# Editing a nanobody against a Bacteroidota DUF1330 protein

The nanobody covered a helical face and an adjoining strand near the C-terminus of its target, a DUF1330 domain-containing protein from Bacteroidota. All structures and binding effects came from computation, with nothing measured.

Target sequence: MVTITQFVYVKPGKEEIFQQFESLVLPLIPQYNGKLLLRLRTGPEQLIEGDLEAPYEVHLVSFESEADLAAYMADQTREQNLYLKEESILKVMTVRQP

Starting nanobody, numbered sequentially: QVQLQESGGGLEQAGDSLRLSCAASGLTFSDYDMGWFRQAPGKEREFVAYINSDGSSAYYTNSVKGRFTISRDNAKNTVYLQMNSLKPEDTAVYYCARFKFSTTLTETNGDIYWGQGTQVTVSS

Modelled complex:
Amino acid sequence: MVTITQFVYVKPGKEEIFQQFESLVLPLIPQYNGKLLLRLRTGPEQLIEGDLEAPYEVHLVSFESEADLAAYMADQTREQNLYLKEESILKVMTVRQP
Amino acid sequence: QVQLQESGGGLEQAGDSLRLSCAASGLTFSDYDMGWFRQAPGKEREFVAYINSDGSSAYYTNSVKGRFTISRDNAKNTVYLQMNSLKPEDTAVYYCARFKFSTTLTETNGDIYWGQGTQVTVSS
């Protein structure tokens, strides 16, 4: 089992495009033995302390294997819509659980 | 400039063996997990095999388990796919791919880096 946490930073004014991207790609996760365990909206008002800026969303996602996660990332529908990610997402900070 | 160059594809008969290689340059190869994917005509690209960065774990799609073996030589910056007992349904373009899933918090480039592909054709 592989579990990843993603801190997603969205370009100002591009939140609707980001939501469009998410609506197309998050439903694909179960096809690759994955689960979206948590999806939170956050912002600067939720940041109490720390060195990172507040993300727009936090995602916790699990897959049965690294190969399943890799296959999800390589999904052809997801690849065809990466232009929405590029227009809307500023950056993603990611960590895989040990 | 990252480059992935596959080699070793060709025309084989059913039951034959073939070894694919993927030479990597422009990166610290030992930092990356590697995979093989394939695409048959008219089909979506599908997962074949995956190996983590130090070679300690490997994963296979069910249709190739027991026949295909992924391996890597980090000193040569190369990943291999040994394909035994080839079947006509193994006919596809085979792509090498690079991944990173860090256990430390990292800005994700998010992107898969793909090789150019090598054709494998298996006749009955």

The binder's framework and CDR2 lay against the helical face, while CDR3 reached across it and paired with the strand at target Val92, Thr94 and Arg96. Each trial edited the binder and was compared with the running best, initially this design.

## Trial 1: glutamate 107 to serine, threonine 108 to tyrosine

With Ser107 and Tyr108 in CDR3, the binder was predicted to bind far less avidly. Glu107 had rested against target Lys91 and Met93, and Thr108 had hydrogen-bonded to target Val92 and Thr94. No reliable pose emerged, and neither edit was kept.

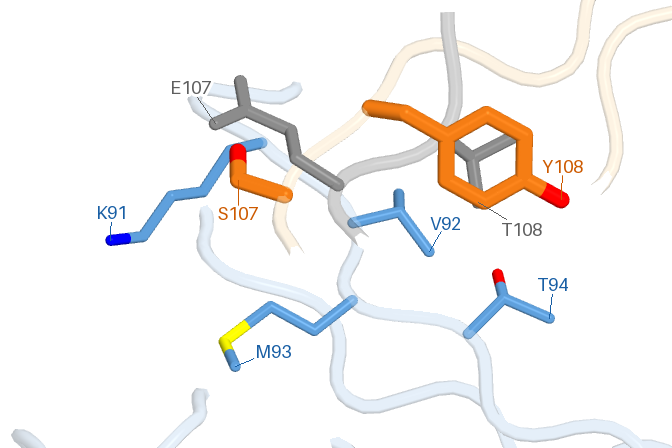
Positions 107 and 108 beside target Lys91 to Thr94, with old side chains gray, new ones orange and target residues blue. Dashes in these pictures mark polar contacts in a single prediction; a bond that most other predictions lack is treated as absent in the text.

## Trial 2: isoleucine 112 to methionine

Met112 appeared to impair predicted binding severely and was discarded. Ile112, in CDR3, had lain against target Met73 and Ala74. The variant could not be placed with confidence; a longer, more flexible chain may have suited this helical surface poorly.

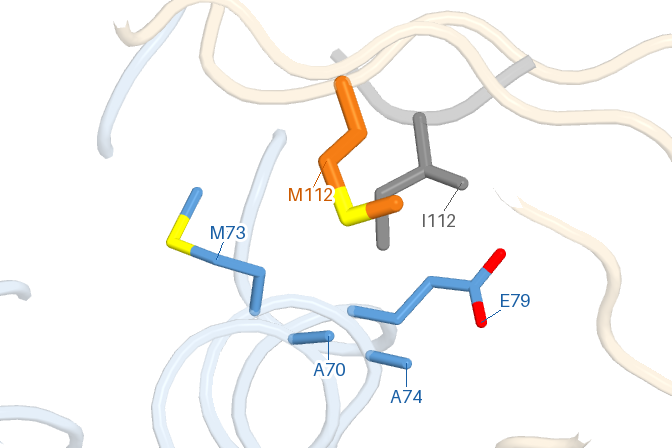
Isoleucine 112 to methionine, near target Met73 and Ala74.

## Trial 3: threonine 103 to asparagine, glutamate 107 to aspartate

When Asn103 and Asp107 were introduced, the predicted complex was far weaker, with no dependable pose. Thr103, in CDR3, had only grazed target Val95, Arg96 and Pro98. Aspartate retained the charge at 107 but may have lacked the reach to target Lys91 and Met93. Both edits were dropped.

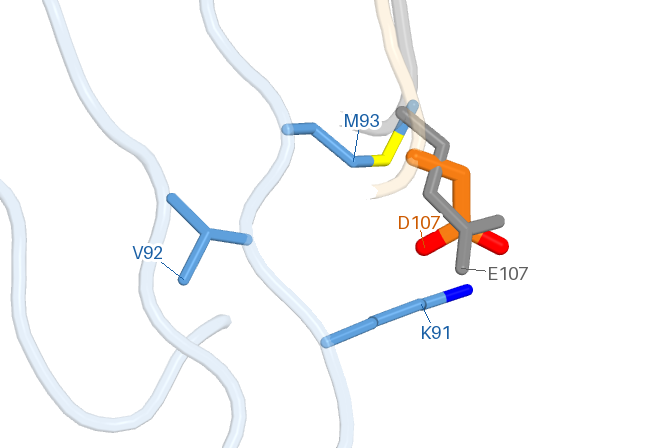
Glutamate 107 to aspartate, beside target Lys91, Val92 and Met93.

## Trial 4: asparagine 109 to aspartate

With Asp109, the binder was expected to bind more avidly, and this became the running best. Asn109, in CDR3, had brushed target Lys85. A negative charge near lysine could have helped, but the aspartate made no persistent target contact, so the contacts left the gain unexplained.

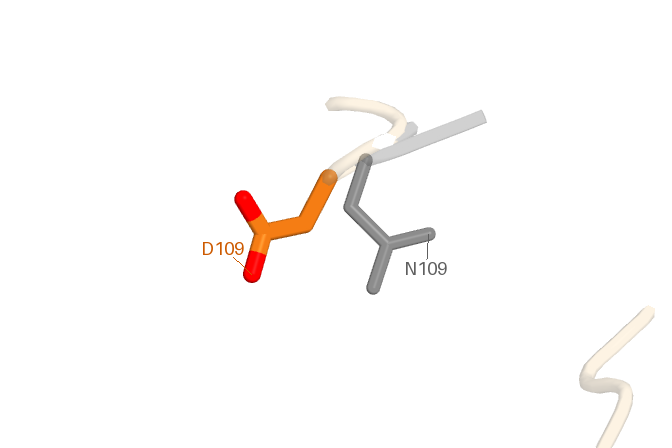
Asparagine 109 to aspartate, with no target residue close enough to draw.

## Trial 5: threonine 103 to asparagine, threonine 106 to valine

Asn103 and Val106 appeared to impair predicted binding and were not retained. In the running best, Thr103 sat against target Pro98, which asparagine only skimmed. Val106, also in CDR3, preserved the backbone hydrogen bond to target Thr94. The looser contact at 103 was a possible cause.

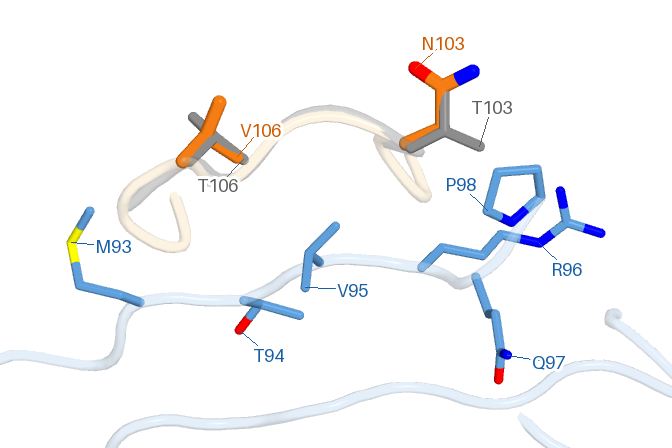
Asparagine at 103 and valine at 106, along target Met93 to Pro98.

## Trial 6: leucine 105 to glutamate, threonine 108 to arginine

When Glu105 and Arg108 were introduced, the modelled complex was much weaker, and both were rejected. Leu105, in CDR3, had covered target Phe7, Met93, Thr94 and Val95, whereas glutamate scarcely met the strand. Arg108 lost the hydrogen bonds to target Val92, and binder Ser102 lost its backbone bond to target Arg96. Charge on this largely nonpolar patch may have unsettled the strand pairing.

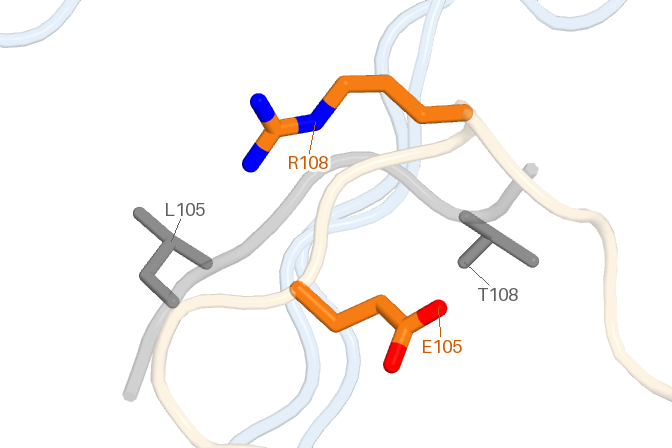
Glutamate at 105 and arginine at 108, with the old binder laid onto the new pose and no target residue close enough to draw.

## Trial 7: threonine 106 to valine, isoleucine 112 to proline

With Val106 and Pro112, the binder was predicted to bind more avidly, and both entered the running best. Val106 kept the backbone bond to target Thr94, and Pro112 still lay on target Met73 and Ala74. Binder Arg45 and Phe101 gained backbone hydrogen bonds to target Gln76 and Arg96, respectively, although binder Phe99 left target Met73. Proline may have stiffened the loop favorably, but its contribution was not isolated.

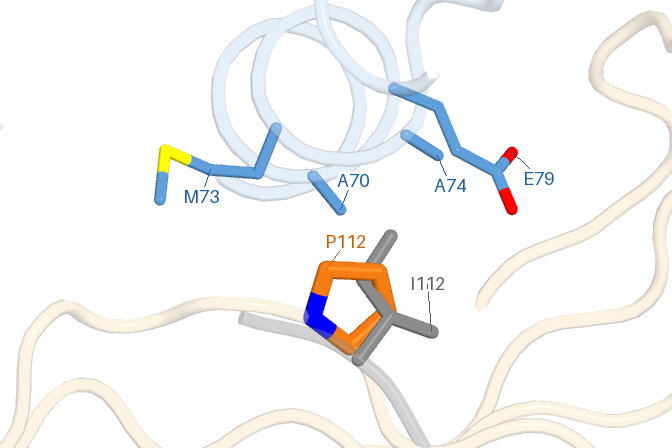
Isoleucine 112 to proline, near target Met73 and Ala74.

## Trial 8: threonine 103 to tyrosine, leucine 105 to isoleucine

Tyr103 and Ile105 appeared to impair predicted binding greatly and were set aside. Tyrosine extended the contact at 103 from target Pro98 to Gln97 and Arg96, hydrogen-bonding to the latter. Isoleucine kept target Phe7 and Met93 but lost Thr94 and Val95, suggesting that branching nearer the backbone fitted this patch less well.

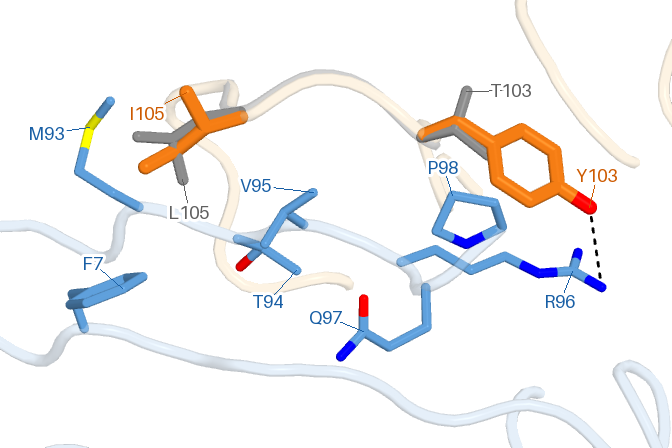
Isoleucine at 105 and tyrosine at 103, beside target Phe7 and Met93 to Pro98.

## Trial 9: aspartate 109 to glutamate, proline 112 to glutamine

When Glu109 and Gln112 were introduced, the computed complex was far weaker and its pose uncertain. In the running best, Asp109 had formed a salt bridge with target Lys85, a backbone hydrogen bond to Gln6 and a contact with Val92. Longer side chains may have disturbed these or the contact of binder Pro112 with target Met73 and Ala74. Neither edit was kept.

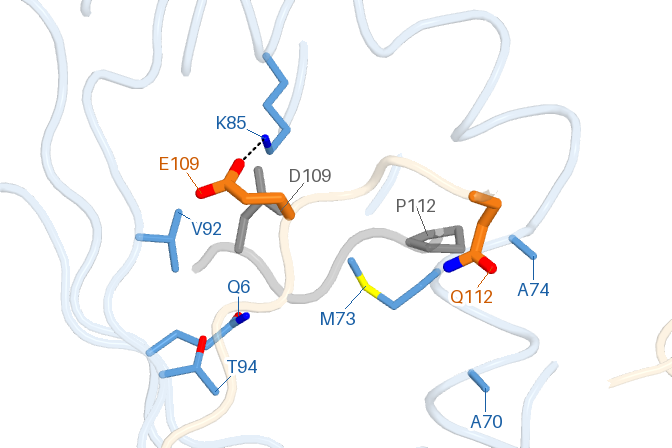
Glutamate at 109 and glutamine at 112, near target Gln6, Met73, Ala74 and Lys85.

## Trial 10: tyrosine 50 to arginine

With Arg50, the binder was expected to bind much less avidly, and no trustworthy pose was found. Tyr50, in CDR2, had covered target Glu66, Ala67 and Ala70. Despite the nearby glutamate, a flexible cation probably made a poor substitute for a ring lying on alanines. Tyrosine stayed.

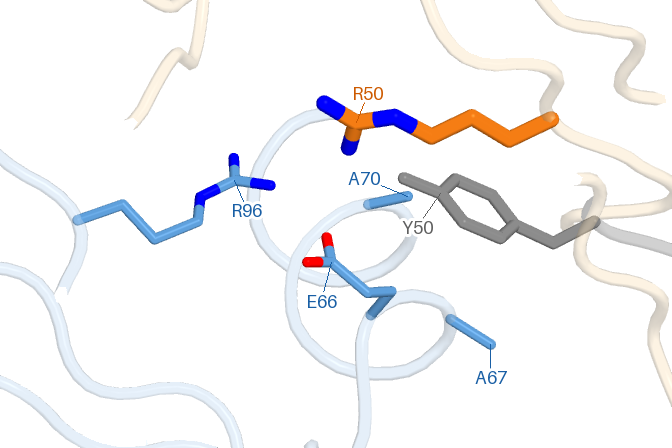
Tyrosine 50 to arginine, near target Glu66, Ala67 and Ala70.

## Trial 11: phenylalanine 101 to tyrosine, aspartate 111 to arginine

Tyr101 and Arg111, both in CDR3, appeared to impair predicted binding severely, leaving no reliable pose, and were discarded. Phe101 had nestled among target Leu69, Ala70, Met73 and Arg96, where a hydroxyl might have been unwelcome. Asp111 had formed salt bridges with target Arg78 and Lys85, so reversing its charge plausibly caused repulsion.

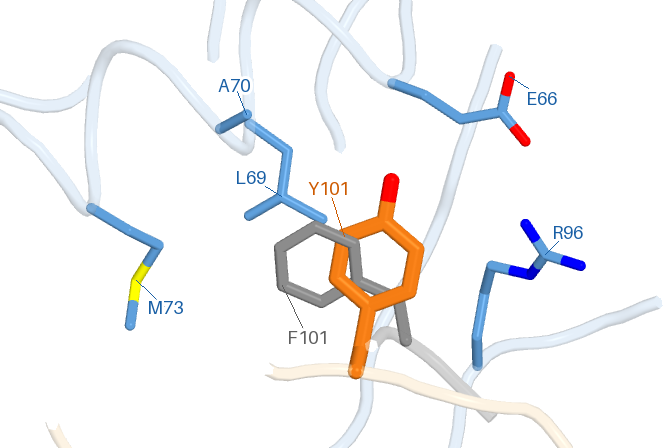
Phenylalanine 101 to tyrosine, laid onto the earlier pose near target Leu69, Met73 and Arg96.

## Trial 12: leucine 105 to threonine, proline 112 to alanine

When Thr105 and Ala112 were introduced, the predicted complex was much weaker and could not be placed confidently. Threonine offered less nonpolar surface to target Phe7, Met93 and Val95, while alanine removed the rigid ring beside target Met73 and Ala74. Either could have mattered, and both were dropped.

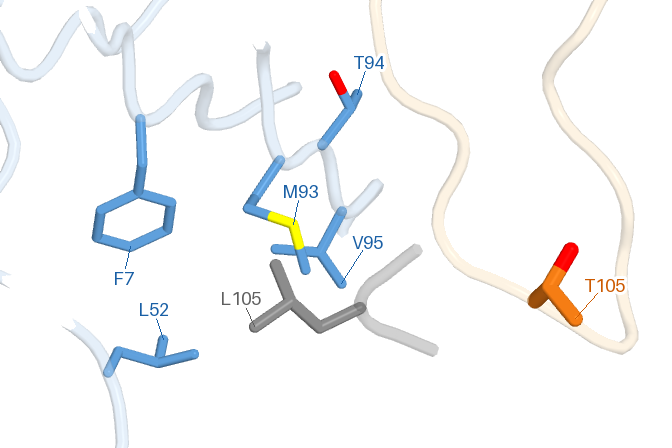
Leucine 105 to threonine, laid onto the earlier pose near target Phe7, Met93 and Val95.

## Trial 13: leucine 105 to isoleucine, glycine 110 to isoleucine

With Ile105 and Ile110, the binder was predicted to bind far less avidly, and neither was retained. Of leucine's partners, Ile105 kept only target Val95. In CDR3, Gly110 had just reached target Met73, whereas Ile110 pressed on Met73 and Thr94. Binder Phe101 lost target Met73, and binder Thr108 lost a hydrogen bond to target Thr94, so the added bulk may have displaced existing contacts.

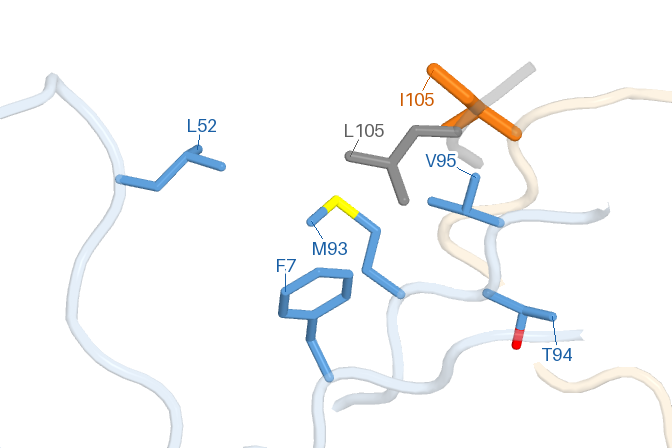
Leucine 105 to isoleucine, near target Phe7, Met93, Thr94 and Val95.

## Trial 14: tyrosine 59 to valine, phenylalanine 99 to valine

Val59 and Val99 appeared to impair predicted binding greatly and were rejected. Tyr59, in CDR2, had touched target Ser65 and Ala67 and hydrogen-bonded to Glu66; Phe99, in CDR3, had rested on target Ala70. No dependable pose remained, perhaps because valines could not fill the space of the rings.

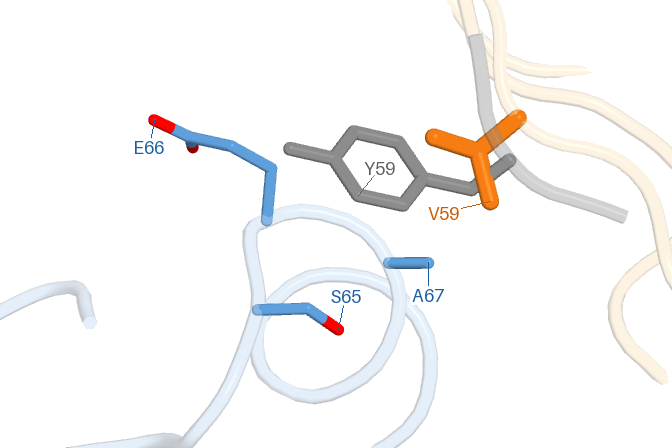
Tyrosine 59 to valine, near target Ser65, Glu66 and Ala67.

## Trial 15: asparagine 52 to leucine, phenylalanine 101 to tryptophan

When Leu52 and Trp101 were introduced, the modelled complex was tighter, and this became the running best. In CDR2, Leu52 settled against target Glu66, which asparagine had only grazed. Trp101 kept target Leu69, Met73 and Arg96 and reached Ile4 and Thr94, giving up Ala70 and the backbone bond to Arg96. Binder Asp33 gained a salt bridge with target Arg96, while binder Leu105 lost target Val95. Fuller packing probably helped, though neither edit was tested alone.

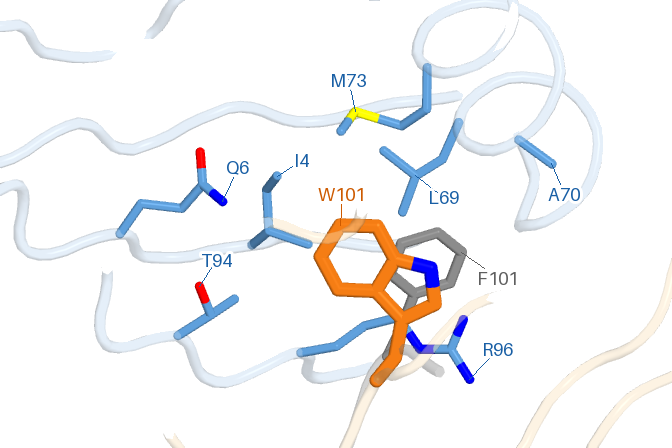
Phenylalanine 101 to tryptophan, among target Ile4, Leu69, Met73, Thr94 and Arg96.

## Trial 16: tyrosine 59 to valine, serine 102 to asparagine

With Val59 and Asn102, the binder was expected to bind less avidly, and both were dropped. Asn102, in CDR3, preserved the backbone bond to target Arg96. Val59 kept target Ala67 but lost Ser65 and Glu66, including the hydrogen bond, which offered the likelier explanation.

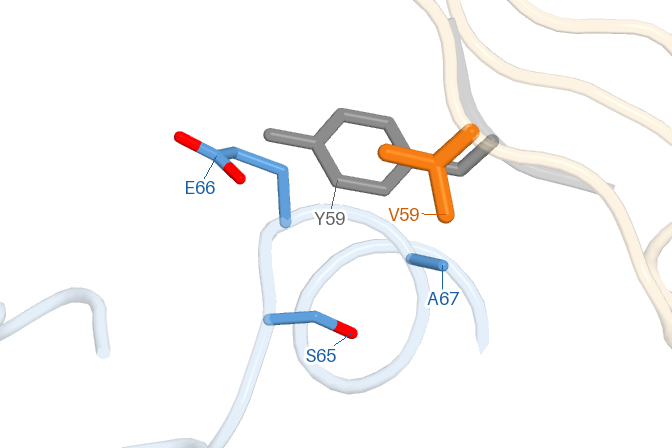
Tyrosine 59 to valine, beside target Ser65, Glu66 and Ala67.

## The overall best design

The design from trial 15 was best overall, carrying Leu52, Trp101, Val106, Asp109 and Pro112. Its interface was confidently modelled, and its predicted binding far exceeded that of the starting nanobody.

Final sequence: QVQLQESGGGLEQAGDSLRLSCAASGLTFSDYDMGWFRQAPGKEREFVAYILSDGSSAYYTNSVKGRFTISRDNAKNTVYLQMNSLKPEDTAVYYCARFKWSTTLVETDGDPYWGQGTQVTVSS

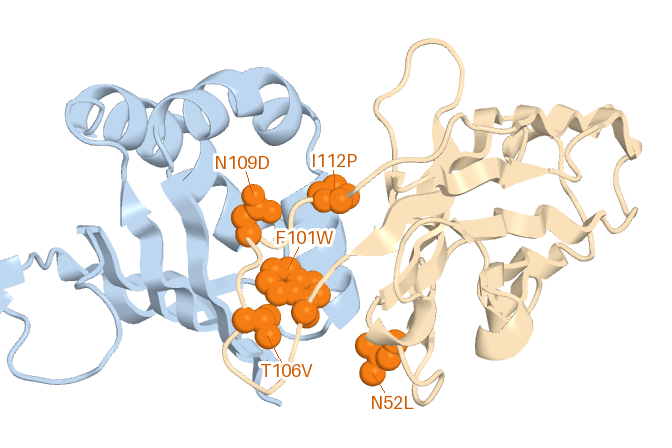
The final complex, with the target pale blue, the binder pale orange and side chains that differ from the start as orange spheres.

## What the target wanted from a binder

On the helical face, the predictions favored tyrosines at binder positions 50 and 59 over target Ser65 to Ala70, and compact proline at 112 against target Met73 and Ala74. Between helix and strand, they favored a large aromatic at binder 101, with tryptophan accompanied by leucine at 52.

Along the strand, the favored designs retained backbone pairing through binder 102, 106 and 108, leucine at 105 on target Phe7 and Met93, and glutamate at 107 against target Lys91. Binder aspartates at 33, 109 and 111 complemented target Arg96, Lys85 and Arg78.

The predictions disfavored arginine at binder 50 and methionine at 112. On the less certain evidence of paired edits, they also argued against replacing Leu105 or Tyr59, shortening Glu107, enlarging Thr108 or Gly110, and reversing the charge at 111.